Engineer: The target is an SGNH hydrolase-type esterase domain-containing protein from Gammaproteobacteria. The site covers its N-terminal helix and some neighbouring surface.

Target sequence: MLHQLVLLLMAPVLLPQGIFIRKSTPRLKEAAGPRYGIEGQGKPLRLLLIGDSAAAGVGVEHQSQALSGQLISTLCDQFRIDWQLIAKTGVTTKEVWRKLSDHPKQDYDIVIVSLGVNDVTTQLSSSEWMKLQKRLVAQLRDCFSCQQIILTKIPPMHKFPALPNPLRWYLGSKAKAFNRKLERWVSTQSDCEIITIEHQLDPDQMASDGFHPGPEIYQHWGNAVALVIRARWL

Starting minibinder, 73 residues: QSELSREMVRFYRSKLDRAKRKGLPPALAKRAESLIEMAEKTDSPKEQFALFQMSGVIILLGLKDDDFDFDFD

Structure prediction before any mutation:
Amino acid sequence: MLHQLVLLLMAPVLLPQGIFIRKSTPRLKEAAGPRYGIEGQGKPLRLLLIGDSAAAGVGVEHQSQALSGQLISTLCDQFRIDWQLIAKTGVTTKEVWRKLSDHPKQDYDIVIVSLGVNDVTTQLSSSEWMKLQKRLVAQLRDCFSCQQIILTKIPPMHKFPALPNPLRWYLGSKAKAFNRKLERWVSTQSDCEIITIEHQLDPDQMASDGFHPGPEIYQHWGNAVALVIRARWL
Amino acid sequence: QSELSREMVRFYRSKLDRAKRKGLPPALAKRAESLIEMAEKTDSPKEQFALFQMSGVIILLGLKDDDFDFDFD
């Protein structure tokens, strides 16, 4: 409600800012390196990572520095990890949901999801967005038979150096509203957990585009996910 | 700029179309369309901004239902 009101009244400011940022921001590549593998020794785990540009490692040069590499390196002394990364820059929750409807059934123990930033930049309400989140989670349960679904909060967009105000405030406020609804719903789901970067994002640790994580932020993220996995599987 | 004006017009017309589908009275829809057309034609940035905002107020009346989230936090 508030965000659609603000958009209708402030579009002559917000839309030019969004268009300018989209055209002027450097387009960093997804991290190089493998998107699947088997690493480590110990308890067997099958991991699926699904997401957008952040999950794909935009902001660093190689997957070893991105979420997948940071997570696996943290867990590999306790688990034998069979993992896959399905990530693409720019994808929305709806696009992932549609893609997965054609995906063959395959067993994973854990699915880690990083989506939402590209949803916030659309005209979705928080209620509409939660409907899509519920659909995605139902599809993950059906397609992958997973026992744990780890959902990553939308990052605090009000701290993104690349965004000018009032656009920064608008997107940050919308991300907060989406996150509040996600947290509320996840608390009712025994197989779902929510992850945030527990420490305040340091703008100096972001990538050169002012949108994506640098290596230190990816490390914090991998550590947070690893903690949640250990808590359930050890 | 001309590209920005075109994007603004597309945005407001798209929202007006949605409001019409939700039952915005035809007289208000015609007024909102007229305001968008005036905003497209004016050379004054201040006038253009005001005309887009006036059209937005009318459009909002047609979008009051499930499209608005009453999250107060």

Analyst: Every structure and outcome here is computed, by predicting the complex and assessing its interface, rather than measured. The starting binder, our first parent, has no reliable placement on the target.

Engineer: In the first round, is E3Y+F68P+D69E bad news for binding?

Analyst: No, the prediction is neutral, and the parent stays. The mutations sit in the binder's first helix and tail loop. Neither design docks convincingly, so there are no contacts to compare.

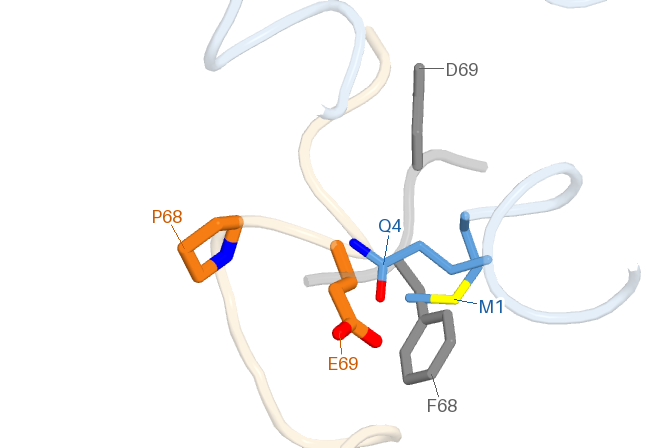
D69E and F68P near target M1 and Q4, with the old binder laid onto the new pose, old side chains gray, new ones orange and target residues blue. These views use one predicted model apiece and draw its polar contacts as dashes; the text goes by what most predictions agree on, which may be fewer bonds.

Engineer: If the binder carried Y12I+F52M+F68R, would binding get stronger?

Analyst: No, it is predicted to weaken, so these are dropped. They alter aromatics in helix 1, helix 3 and the tail, but without a trustworthy pose the cause is unclear.

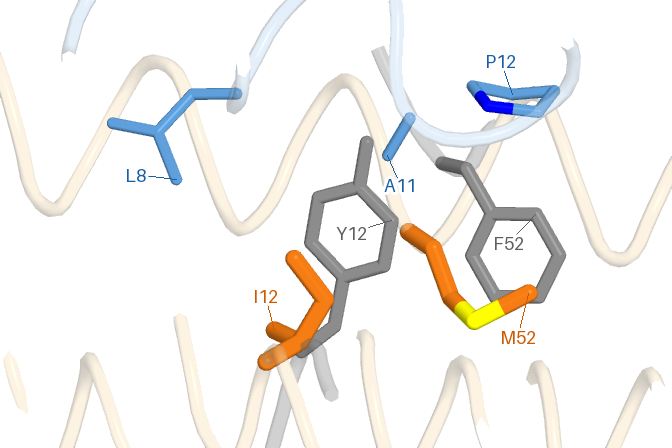
Y12I and F52M beside target L8, A11 and P12.

Engineer: Is Q53P+L60A beneficial, detrimental or neutral?

Analyst: Beneficial, as modelled, and it becomes the parent. A credible pose emerges: in helix 3, binder P53 rests against target L9 and P12, and binder A60 against target L5. Compact nonpolar side chains may let the helices nestle together, though neither mutation can take sole credit.

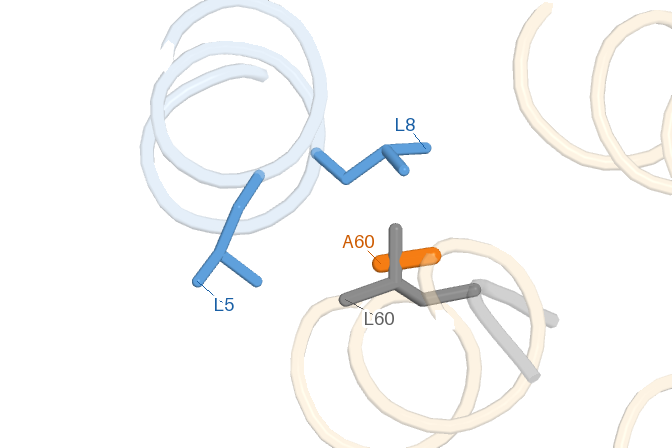
L60A beside target L5 and L8.

Engineer: Does the R18F+I59A variant hold on more tightly?

Analyst: Seemingly not; its predicted grip loosens greatly, and the parent stays. Binder R18, in helix 1, forms a salt bridge with target E128, while binder I59, in helix 3, meets target L8. Removing the charge and shrinking the hydrophobe could both explain why the variant has no dependable pose.

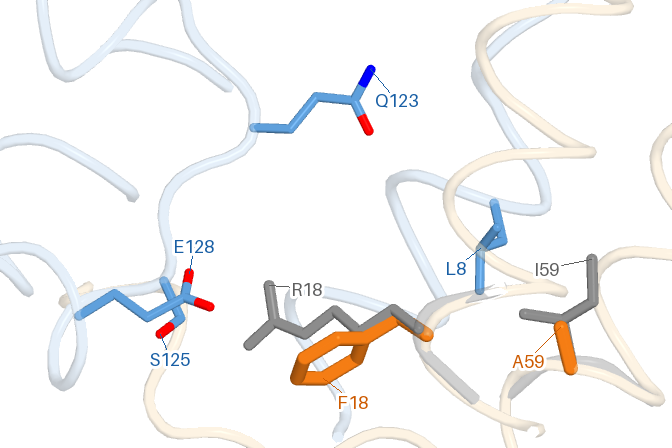
R18F and I59A, overlaid on the parent's pose, near target L8, Q123 and E128.

Engineer: What does L4W do to affinity?

Analyst: It raises predicted affinity and is carried forward. In helix 1, leucine touches only target P16. Tryptophan spans target P12 and P16 and hydrogen-bonds to the P12 backbone. Its broad ring and NH donor apparently outweigh contacts lost elsewhere by binder M8, P53 and F70.

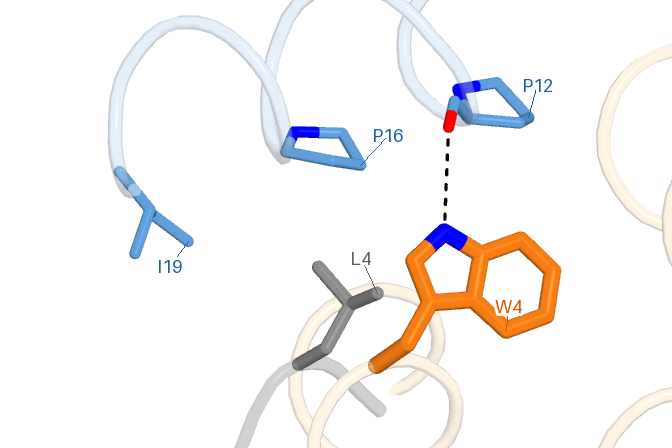
L4W beside target P12, P16 and I19.

Engineer: Would one anticipate F72T binding less well than the parent?

Analyst: No, comparable binding is expected, and the parent stays. This tail position loses contact with target W169 and the pose shifts. Binder Y12 gains target P12, while binder F11 and D67 lose target L8 and S126, respectively. The tail's phenylalanine seems dispensable.

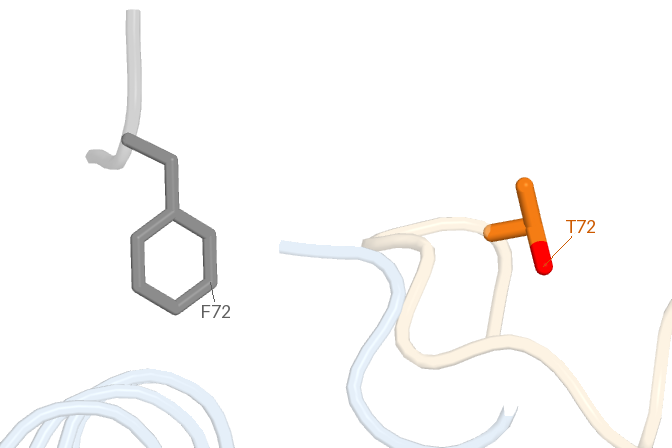
F72T, with the old binder laid onto the new pose and no target residue close enough to draw.

Engineer: Is M8P+F49M bad news for binding?

Analyst: Yes, predicted binding suffers badly, so both are dropped. Binder M8 lies against target A11, P12 and L15, and binder F49, in helix 3, against target P12. The variant has no reliable pose. Proline may disrupt helix 1, but losing the aromatic ring could matter too.

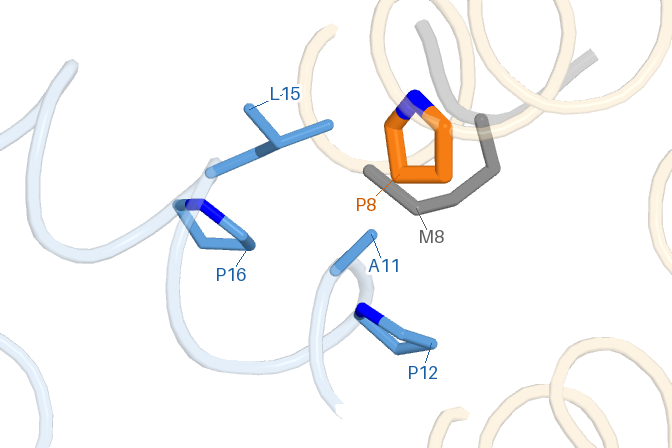
M8P near target A11, P12, L15 and P16.

Engineer: With K15N+L63F+F70D, would binding get stronger?

Analyst: Yes, far stronger in the prediction, making this the parent. In helix 3, binder F63 settles against target Q4 and L8, which leucine only grazes. In helix 1, binder N15 keeps lysine's hydrogen bonds to target Q4 and Q123 with a shorter side chain. In the binder's tail, D70 merely brushes target R180. Binder R18 also gains a hydrogen bond to target Q123, and binder A60 contact with target L5. Fuller packing plausibly helps, but the three contributions are inseparable.

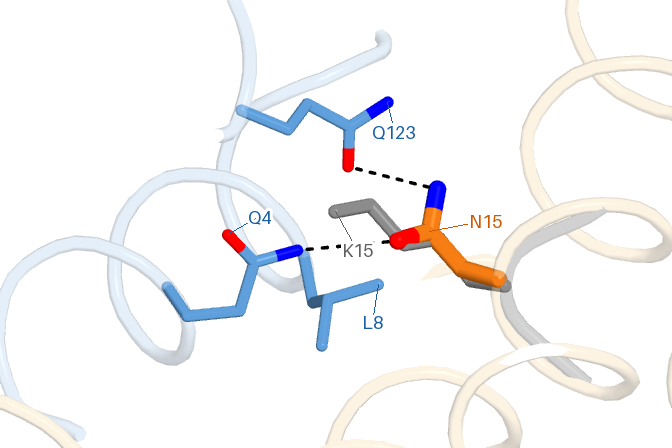
K15N beside target Q4, L8 and Q123.

Engineer: Choose a label for Y12I+R18L: beneficial, detrimental or neutral.

Analyst: Strongly detrimental, as computed; the parent stays. In helix 1, binder Y12 contacts target L8 and A11 and hydrogen-bonds to the L8 backbone, while binder R18 bonds to target Q123. Neither replacement side chain can hydrogen-bond, and both hardly reach the target. Binder N15 also loses its bond to target Q123, and binder D66 approaches the like-charged target E128. A new salt bridge from binder E3 to target K23 apparently cannot compensate.

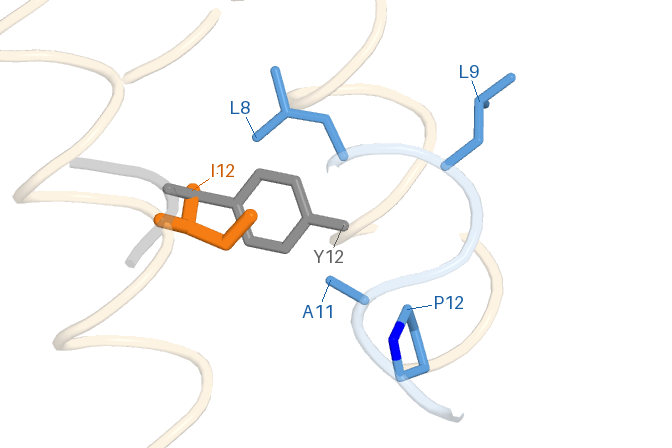
Y12I beside target L8, L9, A11 and P12.

Engineer: Does E7I+M54A hold the target more tightly?

Analyst: Seemingly yes; modelled binding improves, and both carry forward. Binder position 7, in helix 1, touches target I19 before and after, and isoleucine probably suits that greasy neighbour better than glutamate. Position 54, in helix 3, makes no consistent contact either way, but could contribute indirectly.

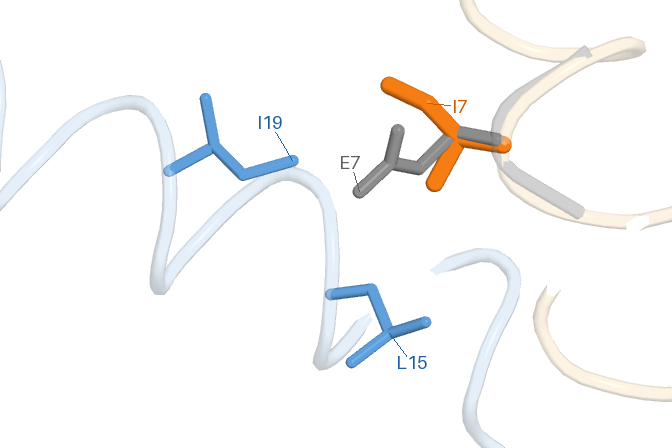
E7I beside target L15 and I19.

Engineer: What does Y12A+K64R+F72I do to affinity?

Analyst: It sharply lowers predicted affinity and leaves no credible pose, so the parent stays. In the binder's tail, K64 only skims target M1 and F72 has no lasting contact. Losing binder Y12's ring and hydrogen bond is the likeliest cause, though unproven.

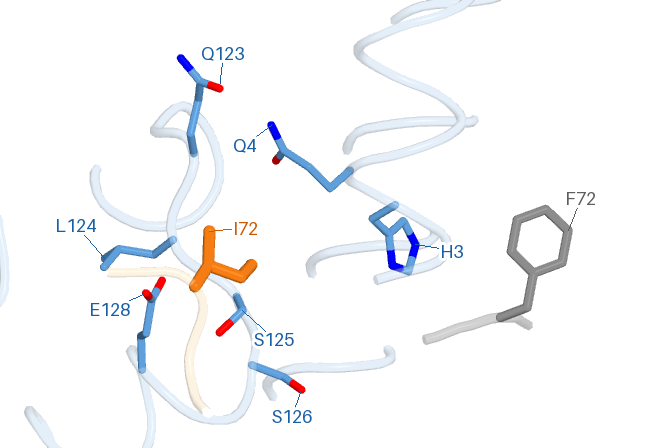
F72I, overlaid on the parent's pose, near target H3, Q4, Q123 and S125.

Engineer: Would one anticipate weaker binding from F11K+K64V?

Analyst: Yes, much weaker binding is expected, and both are dropped. Binder F11, in helix 1, sits among target L7, L8, A11 and L15. Lysine would put a charge in that oily patch, which may explain the now uncertain placement, although the peripheral position 64 also changes.

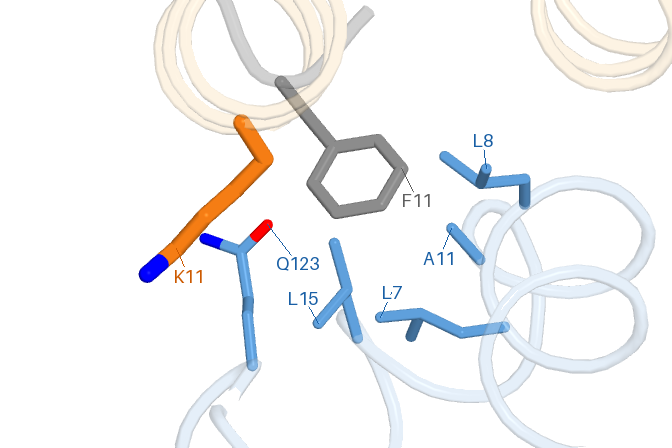
F11K near target L7, L8, A11 and L15.

Engineer: Is M8L+D66L bad news?

Analyst: Yes, computed binding suffers, and the parent stays. Leucine at binder position 8 keeps target A11 and P12 but misses L15, perhaps lacking methionine's reach. Binder W4 gains target I19 but loses its packing and hydrogen bond at target P12. In the tail, binder L66 meets target M1 more fully than aspartate does, apparently without making up the difference.

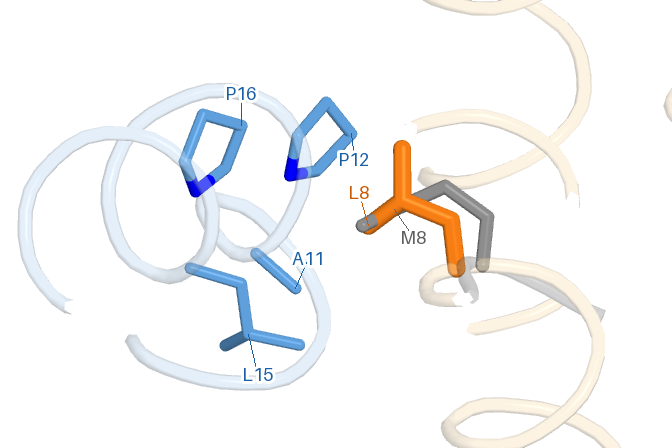
M8L beside target A11, P12, L15 and P16.

Engineer: If the binder carried F72Y, would binding strengthen?

Analyst: No, predicted binding stays about the same, so the parent remains. Phenylalanine has no steady partner here and tyrosine only grazes target R180, which fits a tail position that contributes little.

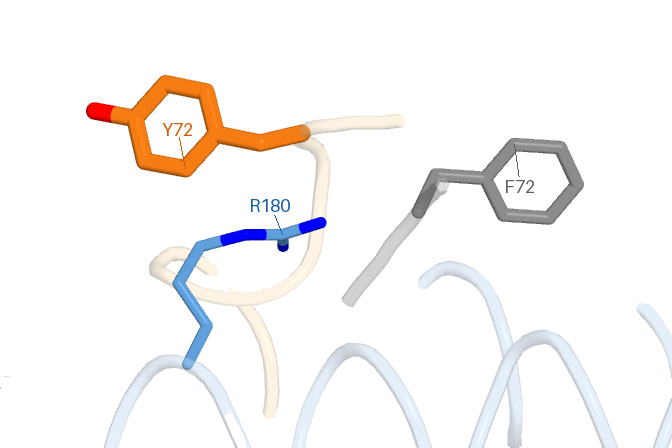
F72Y near target R180, with the old binder laid onto the new pose.

Engineer: Which label fits P53L+D66L: beneficial, detrimental or neutral?

Analyst: Highly detrimental in the prediction, so neither is kept. Binder L53 retains target L9 but loses proline's contact with target P12, and binder A60 loses target L5. The bulkier leucine may unseat helix 3. The tail changes too: binder position 66 goes from skimming target M1 and S125 to resting on target L2, so the cause is not isolated.

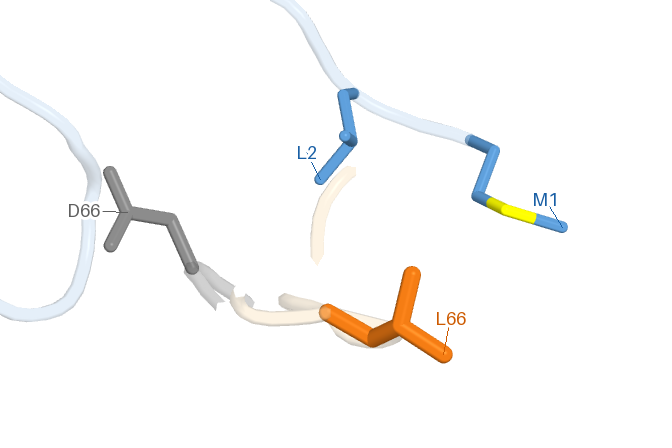
D66L near target M1 and L2, with the old binder laid onto the new pose.

Engineer: Which design comes out best overall?

Analyst: The one carrying L4W+E7I+K15N+Q53P+M54A+L60A+L63F+F70D. It has a confidently modelled interface and is predicted to bind far better than the start.

Its sequence: QSEWSRIMVRFYRSNLDRAKRKGLPPALAKRAESLIEMAEKTDSPKEQFALFPASGVIIALGFKDDDFDDDFD

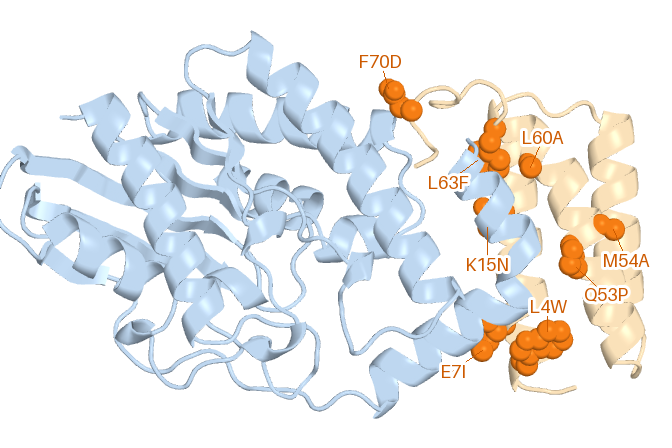
The whole final complex, with the target pale blue, the binder pale orange and side chains that differ from the start as orange spheres.

Engineer: What does this target want from a binder?

Analyst: The predictions favor two helices covering its hydrophobic N-terminal helix, especially target L8 and P12. On binder helix 1, they favor tryptophan at 4, nonpolar I7, M8 and F11, and tyrosine at 12, with W4 and Y12 also hydrogen-bonding to the target backbone. On binder helix 3, they favor compact P53 and A60, aliphatic V57 and I59, and aromatic F49 and F63. Polar groups suit the edge, where binder N15 bonds to target Q4 and Q123, binder R18 to target Q123, and binder D67 to target S126 and S127.

Binder position 72 appears tolerant. The predictions disfavor charge at 11, proline or leucine at 8, leucine at 53, trimming 59, and removing the hydrogen-bonding groups at 12 and 18. Apart from W4 and position 72, these preferences are inferred from contacts and combined mutations.